Biochemist: The target is an aspartyl-phosphate phosphatase Spo0E family protein from Bacillaceae.

Target sequence: MTTGTSLEIQIEQLRKKMYHAYENNESYDHIIKISQKLDDLLNKLDNLKKTHKLNEKSGGRLYR

Starting minibinder: SNEFEKKLKELKAAAKELEKMIKEKAEKSGEDVEAIVDQLKFYKIILKHFEEKVNEVKKTGEDDDTVKELEADAKALVLIAKIIRKEINH

This is the structural model for those sequences.
């Protein structure tokens, strides 16, 4: 289900959500939870990019 | 207290380090770093809020609610700095 492009979109959306939470005076607990999700997604993206580099000559994943 | 003042100094130093790393990434890679710069601006806004609370506590003393807010601010700042470092290194 999740691709590198999909993860990058989710990361961007969570960044914006974090900024909006602060602007709307939401609790720092919510900002912390969003930050934890961002950290998790960045770990997944990093792992996916490491796997992609190992298989980069295939080229097939770049489109999908 | 002195613990939060020490933490404030650490978090300020992290902002300076992150700013330097972002500039180096932009120079070396030529990549657009706008999203990372925006996150550092966000970090600095929260850092200013944390600093104001630390200074207030120095004047009026600590209570449980203020300590909890300081801990939440610091935890958020640590996590956001970690996120920025990961984005710089991608």
């Amino acid at each position: 289900m999740t691709t590198g492009t999909s993860l990058e979109i989710q990361i961007e959306q969570l960044r914006k959500k974090m900024y909006h939470a602060y602007e709307n005076n939401e609790s720092y607990d919510h900002i912390i939870k969003i930050s934890q999700k961002l950290d998790d997604l960045l770990n997944k993206l990093d792992n996916l990019k490491k796997t992609h580099k190992l298989n980069e000559k295939s080229g097939g994943r770049l489109y999908r | 207290s002195n613990e939060f003042e020490k933490k404030l100094k650490e978090l300020k130093a992290a902002a300076k380090e992150l700013e330097k790393m972002i500039k180096e990434k932009a120079e070396k890679s030529g990549e657009d770093v706008e999203a990372i710069v925006d996150q550092l601006k966000f970090y600095k806004i929260i850092l200013k809020h944390f600093e104001e609370k630390v200074n207030e506590v120095k004047k009026t003393g600590e209570d449980d609610d203020t300590v909890k807010e300081l801990e939440a601010d610091a935890k958020a700042l640590v996590l956001i700095a970690k996120i920025i470092r990961k984005e710089i290194n991608h």

Structural biologist: All the structures and binding effects here are computed predictions, not experimental findings.

Biochemist: The first candidate combines L79M and I80H on binder helix 3. L79 rests against target I32, S35 and Q36, while I80 grazes target M18 and S35. Should it bind worse than the starting design?

Structural biologist: Yes, it is predicted to bind worse, so the start remains the parent, the design we build on. There is no reliable model of this complex, so the contacts offer no explanation, and neither edit can be blamed alone.

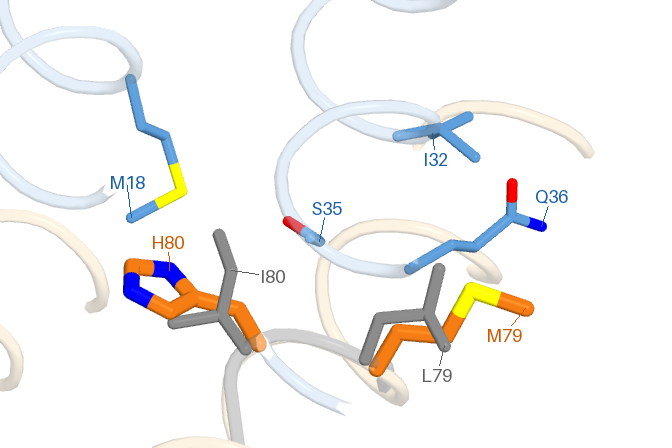
L79M and I80H laid onto the parent's pose near target M18, I32, S35 and Q36, with old side chains gray, new ones orange and target residues blue. Each close-up shows one of several predicted models, with close polar atoms joined by dashes; a bond that most other predictions lack is treated as absent in the text.

Biochemist: H90, in the binder's terminal loop, only brushes target K49. What is the impact of H90L?

Structural biologist: Predicted binding strength increases greatly, and this becomes the parent. L90 lies against target D46, although binder H49 loses its hydrogen bond to target Y28. Leucine may settle against the target helix better than the more polar histidine.

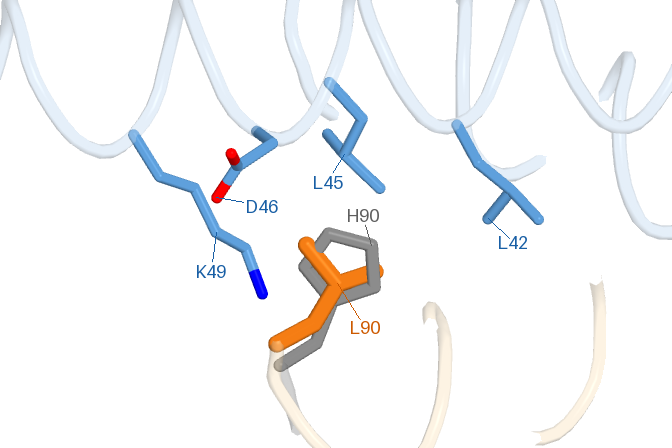
H90L with target L42, L45, D46 and K49.

Biochemist: On binder helix 2, A35 grazes target R15 and Y19, and I45 leans on target Y22. How would you characterise A35D with I45K?

Structural biologist: Essentially unchanged binding is predicted, so the parent stays. D35 forms a salt bridge with target R15, and K45 forms one with target E23 while still touching Y22. Such charge pairs may only just repay the cost of shedding water.

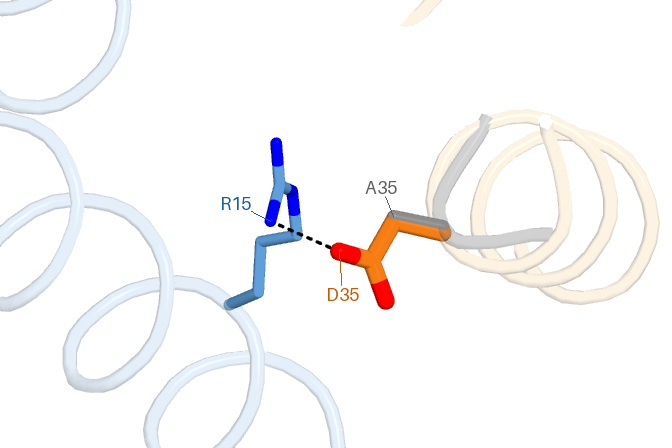
A35D with target R15.

Biochemist: Binder H49 now makes only faint contact with target Y22 and Y28. Is H49D likely to be harmful?

Structural biologist: No, it is predicted to be beneficial, and it joins H90L in the parent. D49 hydrogen-bonds to both tyrosines. A carboxylate is a good acceptor for their hydroxyl groups, which probably explains the gain.

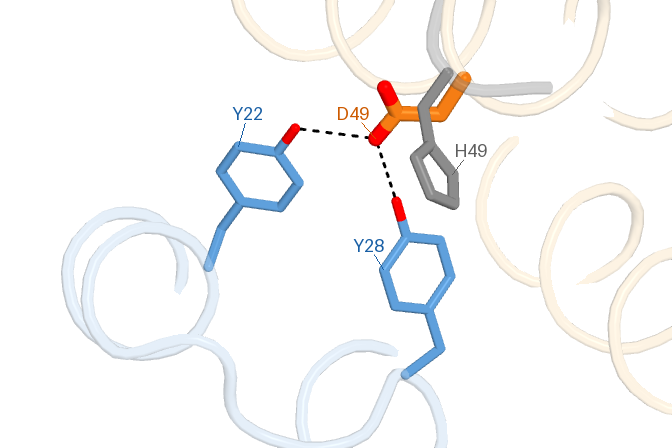
H49D with target Y22 and Y28.

Biochemist: Binder Q39 touches and hydrogen-bonds to target R15, and has a backbone hydrogen bond with target Y19. Does Q39M bind more tightly or more loosely?

Structural biologist: Neither; it is expected to bind about as well and is not kept. M39 retains the backbone bond and lies against target R15 and M18, but the hydrogen bond to R15 goes, as does binder I80's contact with M18. The gains and losses may cancel.

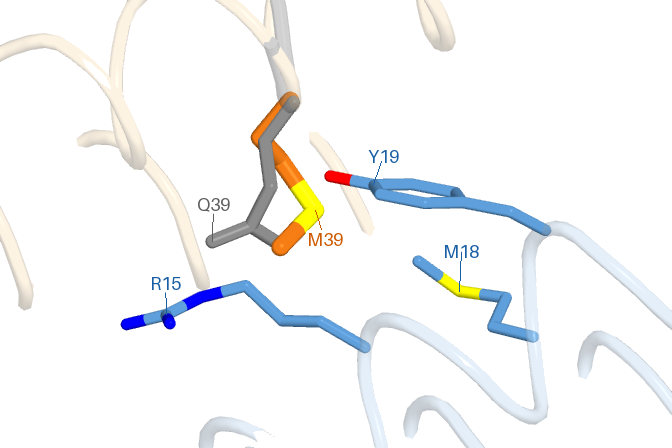
Q39M with target R15, M18 and Y19.

Biochemist: Binder I45 sits against target Y22. Should I45R bind worse than the parent?

Structural biologist: No, it is predicted to be about the same, and the parent stays. R45 still contacts Y22, while binder I80 slips off target M18. Like lysine, arginine has a hydrocarbon stem that can probably stand in for isoleucine against the ring.

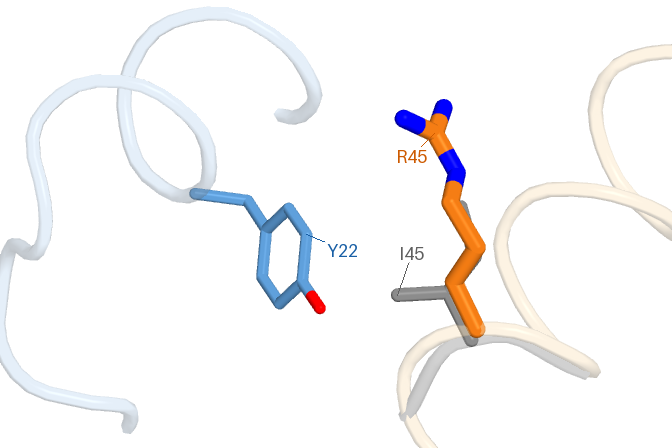
I45R with target Y22.

Biochemist: Binder F42, on helix 2, nestles among target M18, Y19, Y22 and I31. Binder E87, on helix 3, forms a salt bridge with target R15 and touches target L42. What do F42W and E87Y do together?

Structural biologist: Predicted binding strength falls sharply, so both are dropped. The binder can't be placed with confidence. Tryptophan may be too bulky, or losing the glutamate's charge may hurt, but this candidate can't separate the two.

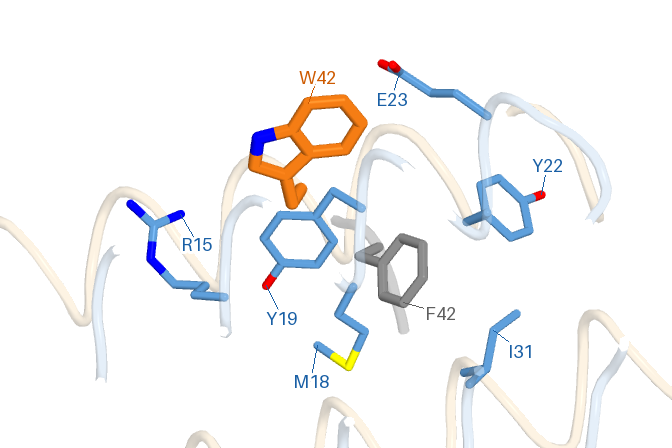
F42W with target R15, M18, Y19, Y22, E23 and I31.

Biochemist: How would you characterise F42V alone, in that same cluster of target side chains?

Structural biologist: Severely impaired binding is predicted, and F42 stays. Again there is no dependable structure to inspect. My inference is that valine is too short to fill the ring's space.

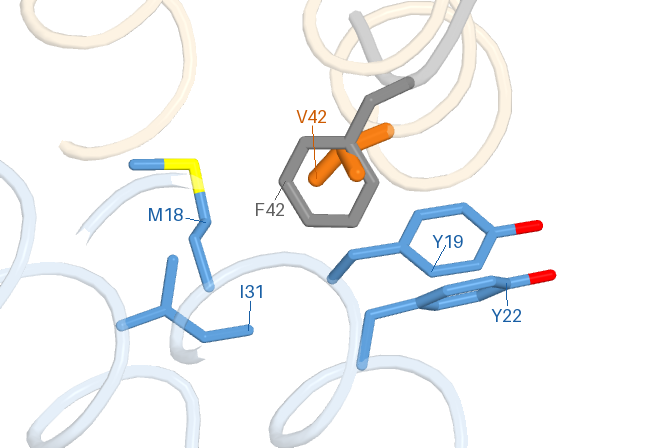
F42V with target M18, Y19, Y22 and I31.

Biochemist: Is F42L, putting leucine among those residues, likely to be harmful?

Structural biologist: Yes, very harmful in the prediction, so it is dropped. L42 touches target M18, Y19 and Y22 but misses I31. Binder Q39 also loses its backbone bond with Y19, and binder D49 its bond to Y22. With valine's result, this suggests that the site needs phenylalanine's reach and flat shape as well as its hydrophobicity.

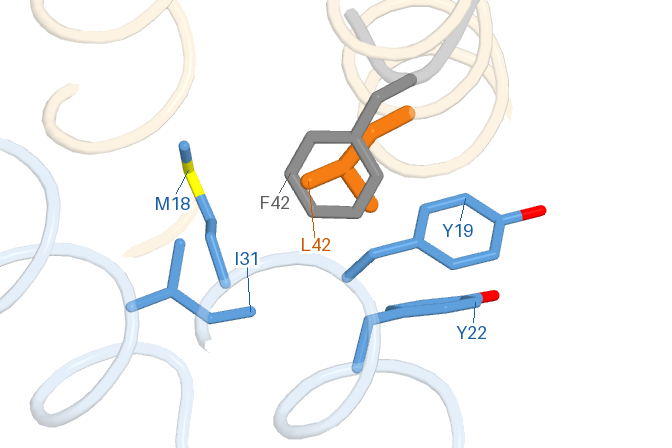
F42L with target M18, Y19, Y22 and I31.

Biochemist: On binder helix 3, K86 forms a salt bridge with target D39, lies across target L42 and hydrogen-bonds to target N43. Is binding tighter or looser with K86Y?

Structural biologist: Far looser, as modelled, so K86 stays. Y86 keeps the L42 and N43 interactions but loses the salt bridge, and binder L79 comes away from target I32. The positive charge here probably matters.

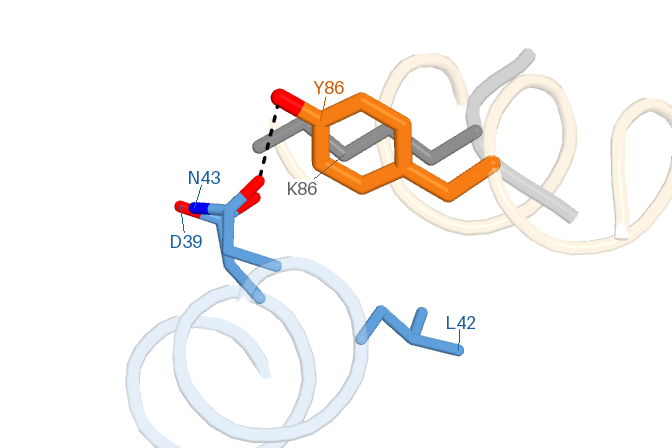
K86Y with target D39, L42 and N43.

Biochemist: Binder D49 hydrogen-bonds to target Y22 and Y28, and binder L79 meets target I32, S35 and Q36. Should D49S with L79F bind worse than the parent?

Structural biologist: Yes, it is predicted to be worse, and neither edit is kept. S49 hardly reaches the tyrosines, and F79 keeps I32 and Q36 but loses S35. Binder A76 gains contact with target I32, while binder I80 loses target M18. The missing hydrogen bonds are a plausible cause, though the bulkier F79 may contribute.

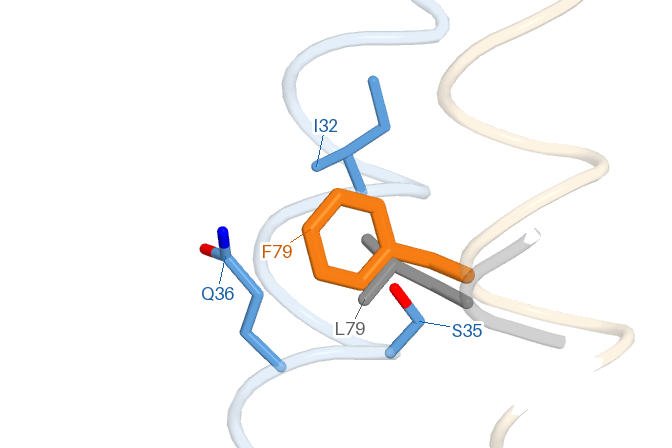
L79F with target I32, S35 and Q36.

Biochemist: I83, on binder helix 3, fits against target S35, L38 and L42. What is the impact of I83F?

Structural biologist: Computed binding strength decreases greatly, so the parent stands. F83 keeps L38 and L42 but loses S35, and binder Q39 gains a hydrogen bond to target Y19. The ring is probably too large for the space between the helices.

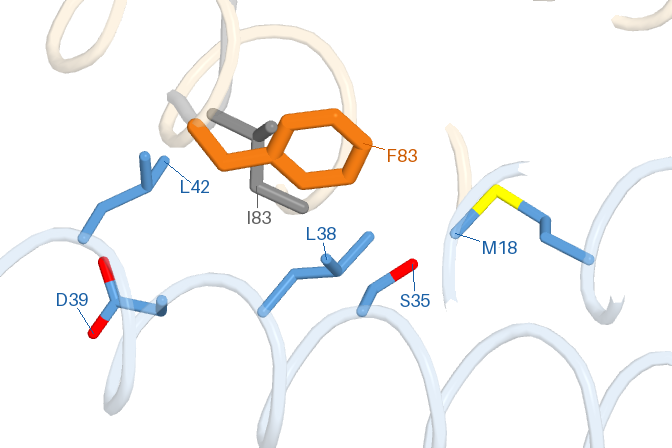
I83F with target M18, S35, L38, D39 and L42.

Biochemist: D38, on binder helix 2, just skims target Y19. How would you describe the outcome of D38A?

Structural biologist: Predicted binding is about unchanged, and the edit isn't carried forward. A38 likewise only skims Y19, so this position seems peripheral.

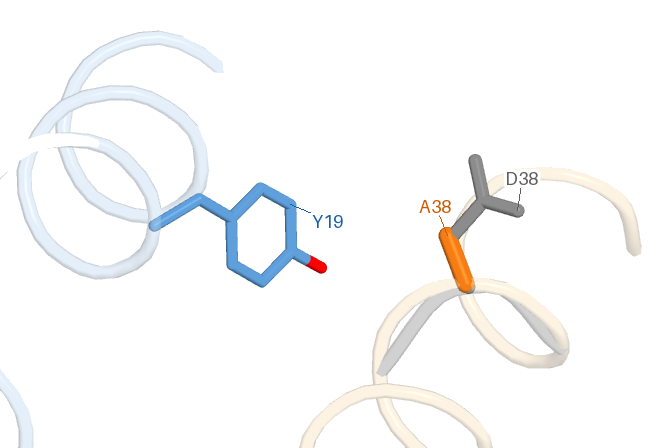
D38A with target Y19.

Biochemist: Binder I45 contacts target Y22, and D73, on binder helix 3, contacts target Y28. Is I45R with D73M likely to do harm?

Structural biologist: No, the pair is predicted to help, and both edits enter the parent. R45 and M73 keep the same partners, so the contacts alone don't explain it. Since I45R by itself is neutral, D73M is the likelier source, perhaps because methionine suits an aromatic ring better than a carboxylate does. A joint effect remains possible.

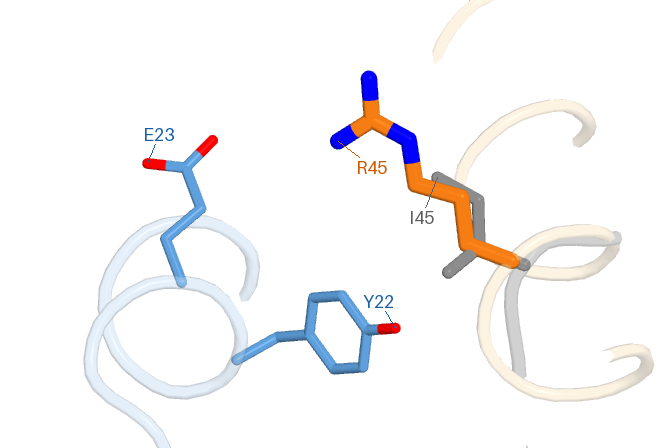
I45R with target Y22 and E23.

Biochemist: Returning to binder I83, against target S35, L38 and L42, does I83V tighten or loosen binding?

Structural biologist: Neither; it is expected to bind about as well, so I83 stays. V83 touches target L38, D39 and L42, while binder L79 and K82 gain packing against target Q36 and D39, respectively. Valine also gives up S35, which supports bulk as phenylalanine's problem.

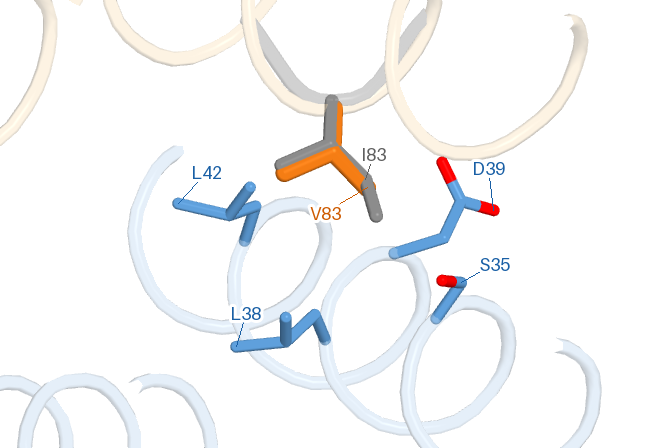
I83V with target S35, L38, D39 and L42.

Biochemist: K82, on binder helix 3, makes a salt bridge with target D39. Should K82R bind worse than the parent?

Structural biologist: No, the prediction is about the same, and the parent is retained. R82 scarcely contacts D39, so this bridge appears dispensable, perhaps because binder K86 also pairs with that aspartate.

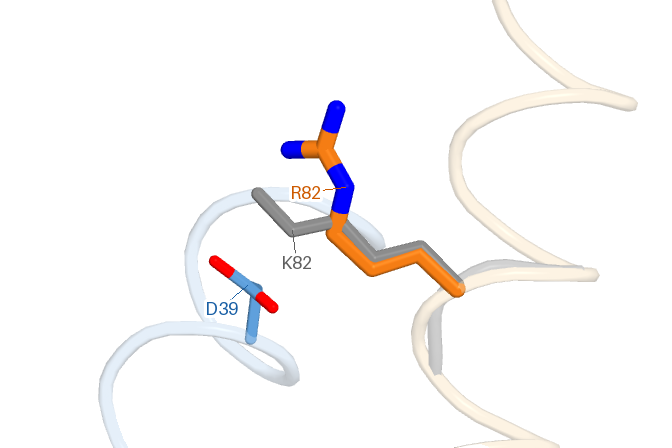
K82R with target D39.

Biochemist: Which design comes out best overall?

Structural biologist: The one carrying I45R, H49D, D73M and H90L. It is predicted to bind far better than the start, with a confidently modelled interface.

Its sequence: SNEFEKKLKELKAAAKELEKMIKEKAEKSGEDVEAIVDQLKFYKRILKDFEEKVNEVKKTGEDDDTVKELEAMAKALVLIAKIIRKEINL

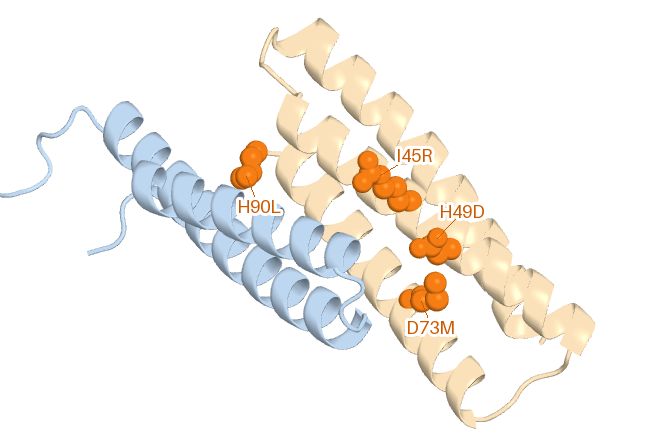
The whole final complex, target pale blue and binder pale orange, with the side chains changed by I45R, H49D, D73M and H90L as orange spheres.

Biochemist: What does this target want from a binder?

Structural biologist: The predictions favor a closely fitted hydrophobic core on helices 2 and 3, bordered by specific polar contacts. On helix 2, that means phenylalanine at 42 against target M18, Y19 and Y22, and aspartate at 49 to accept hydrogen bonds from target Y22 and Y28. Binder I46 also touches those tyrosines, though no candidate varies it.

On helix 3, they favor isoleucine or valine at 83 against target L38 and L42, and lysine at 86 to pair with target D39. Methionine at 73, beside target Y28, is favored at least alongside binder R45. At the binder's tip, leucine at 90 does far better than histidine.

They disfavor smaller aliphatic residues at 42, phenylalanine at 83 and tyrosine at 86. Tryptophan at 42 and the edits at 79, 80 and 87 lose only as parts of pairs, so their own effects are uncertain. Binder positions 35, 38, 39, 45 and 82 tolerate the edits tried, but adding salt bridges at 35 and 45 brings no clear predicted gain.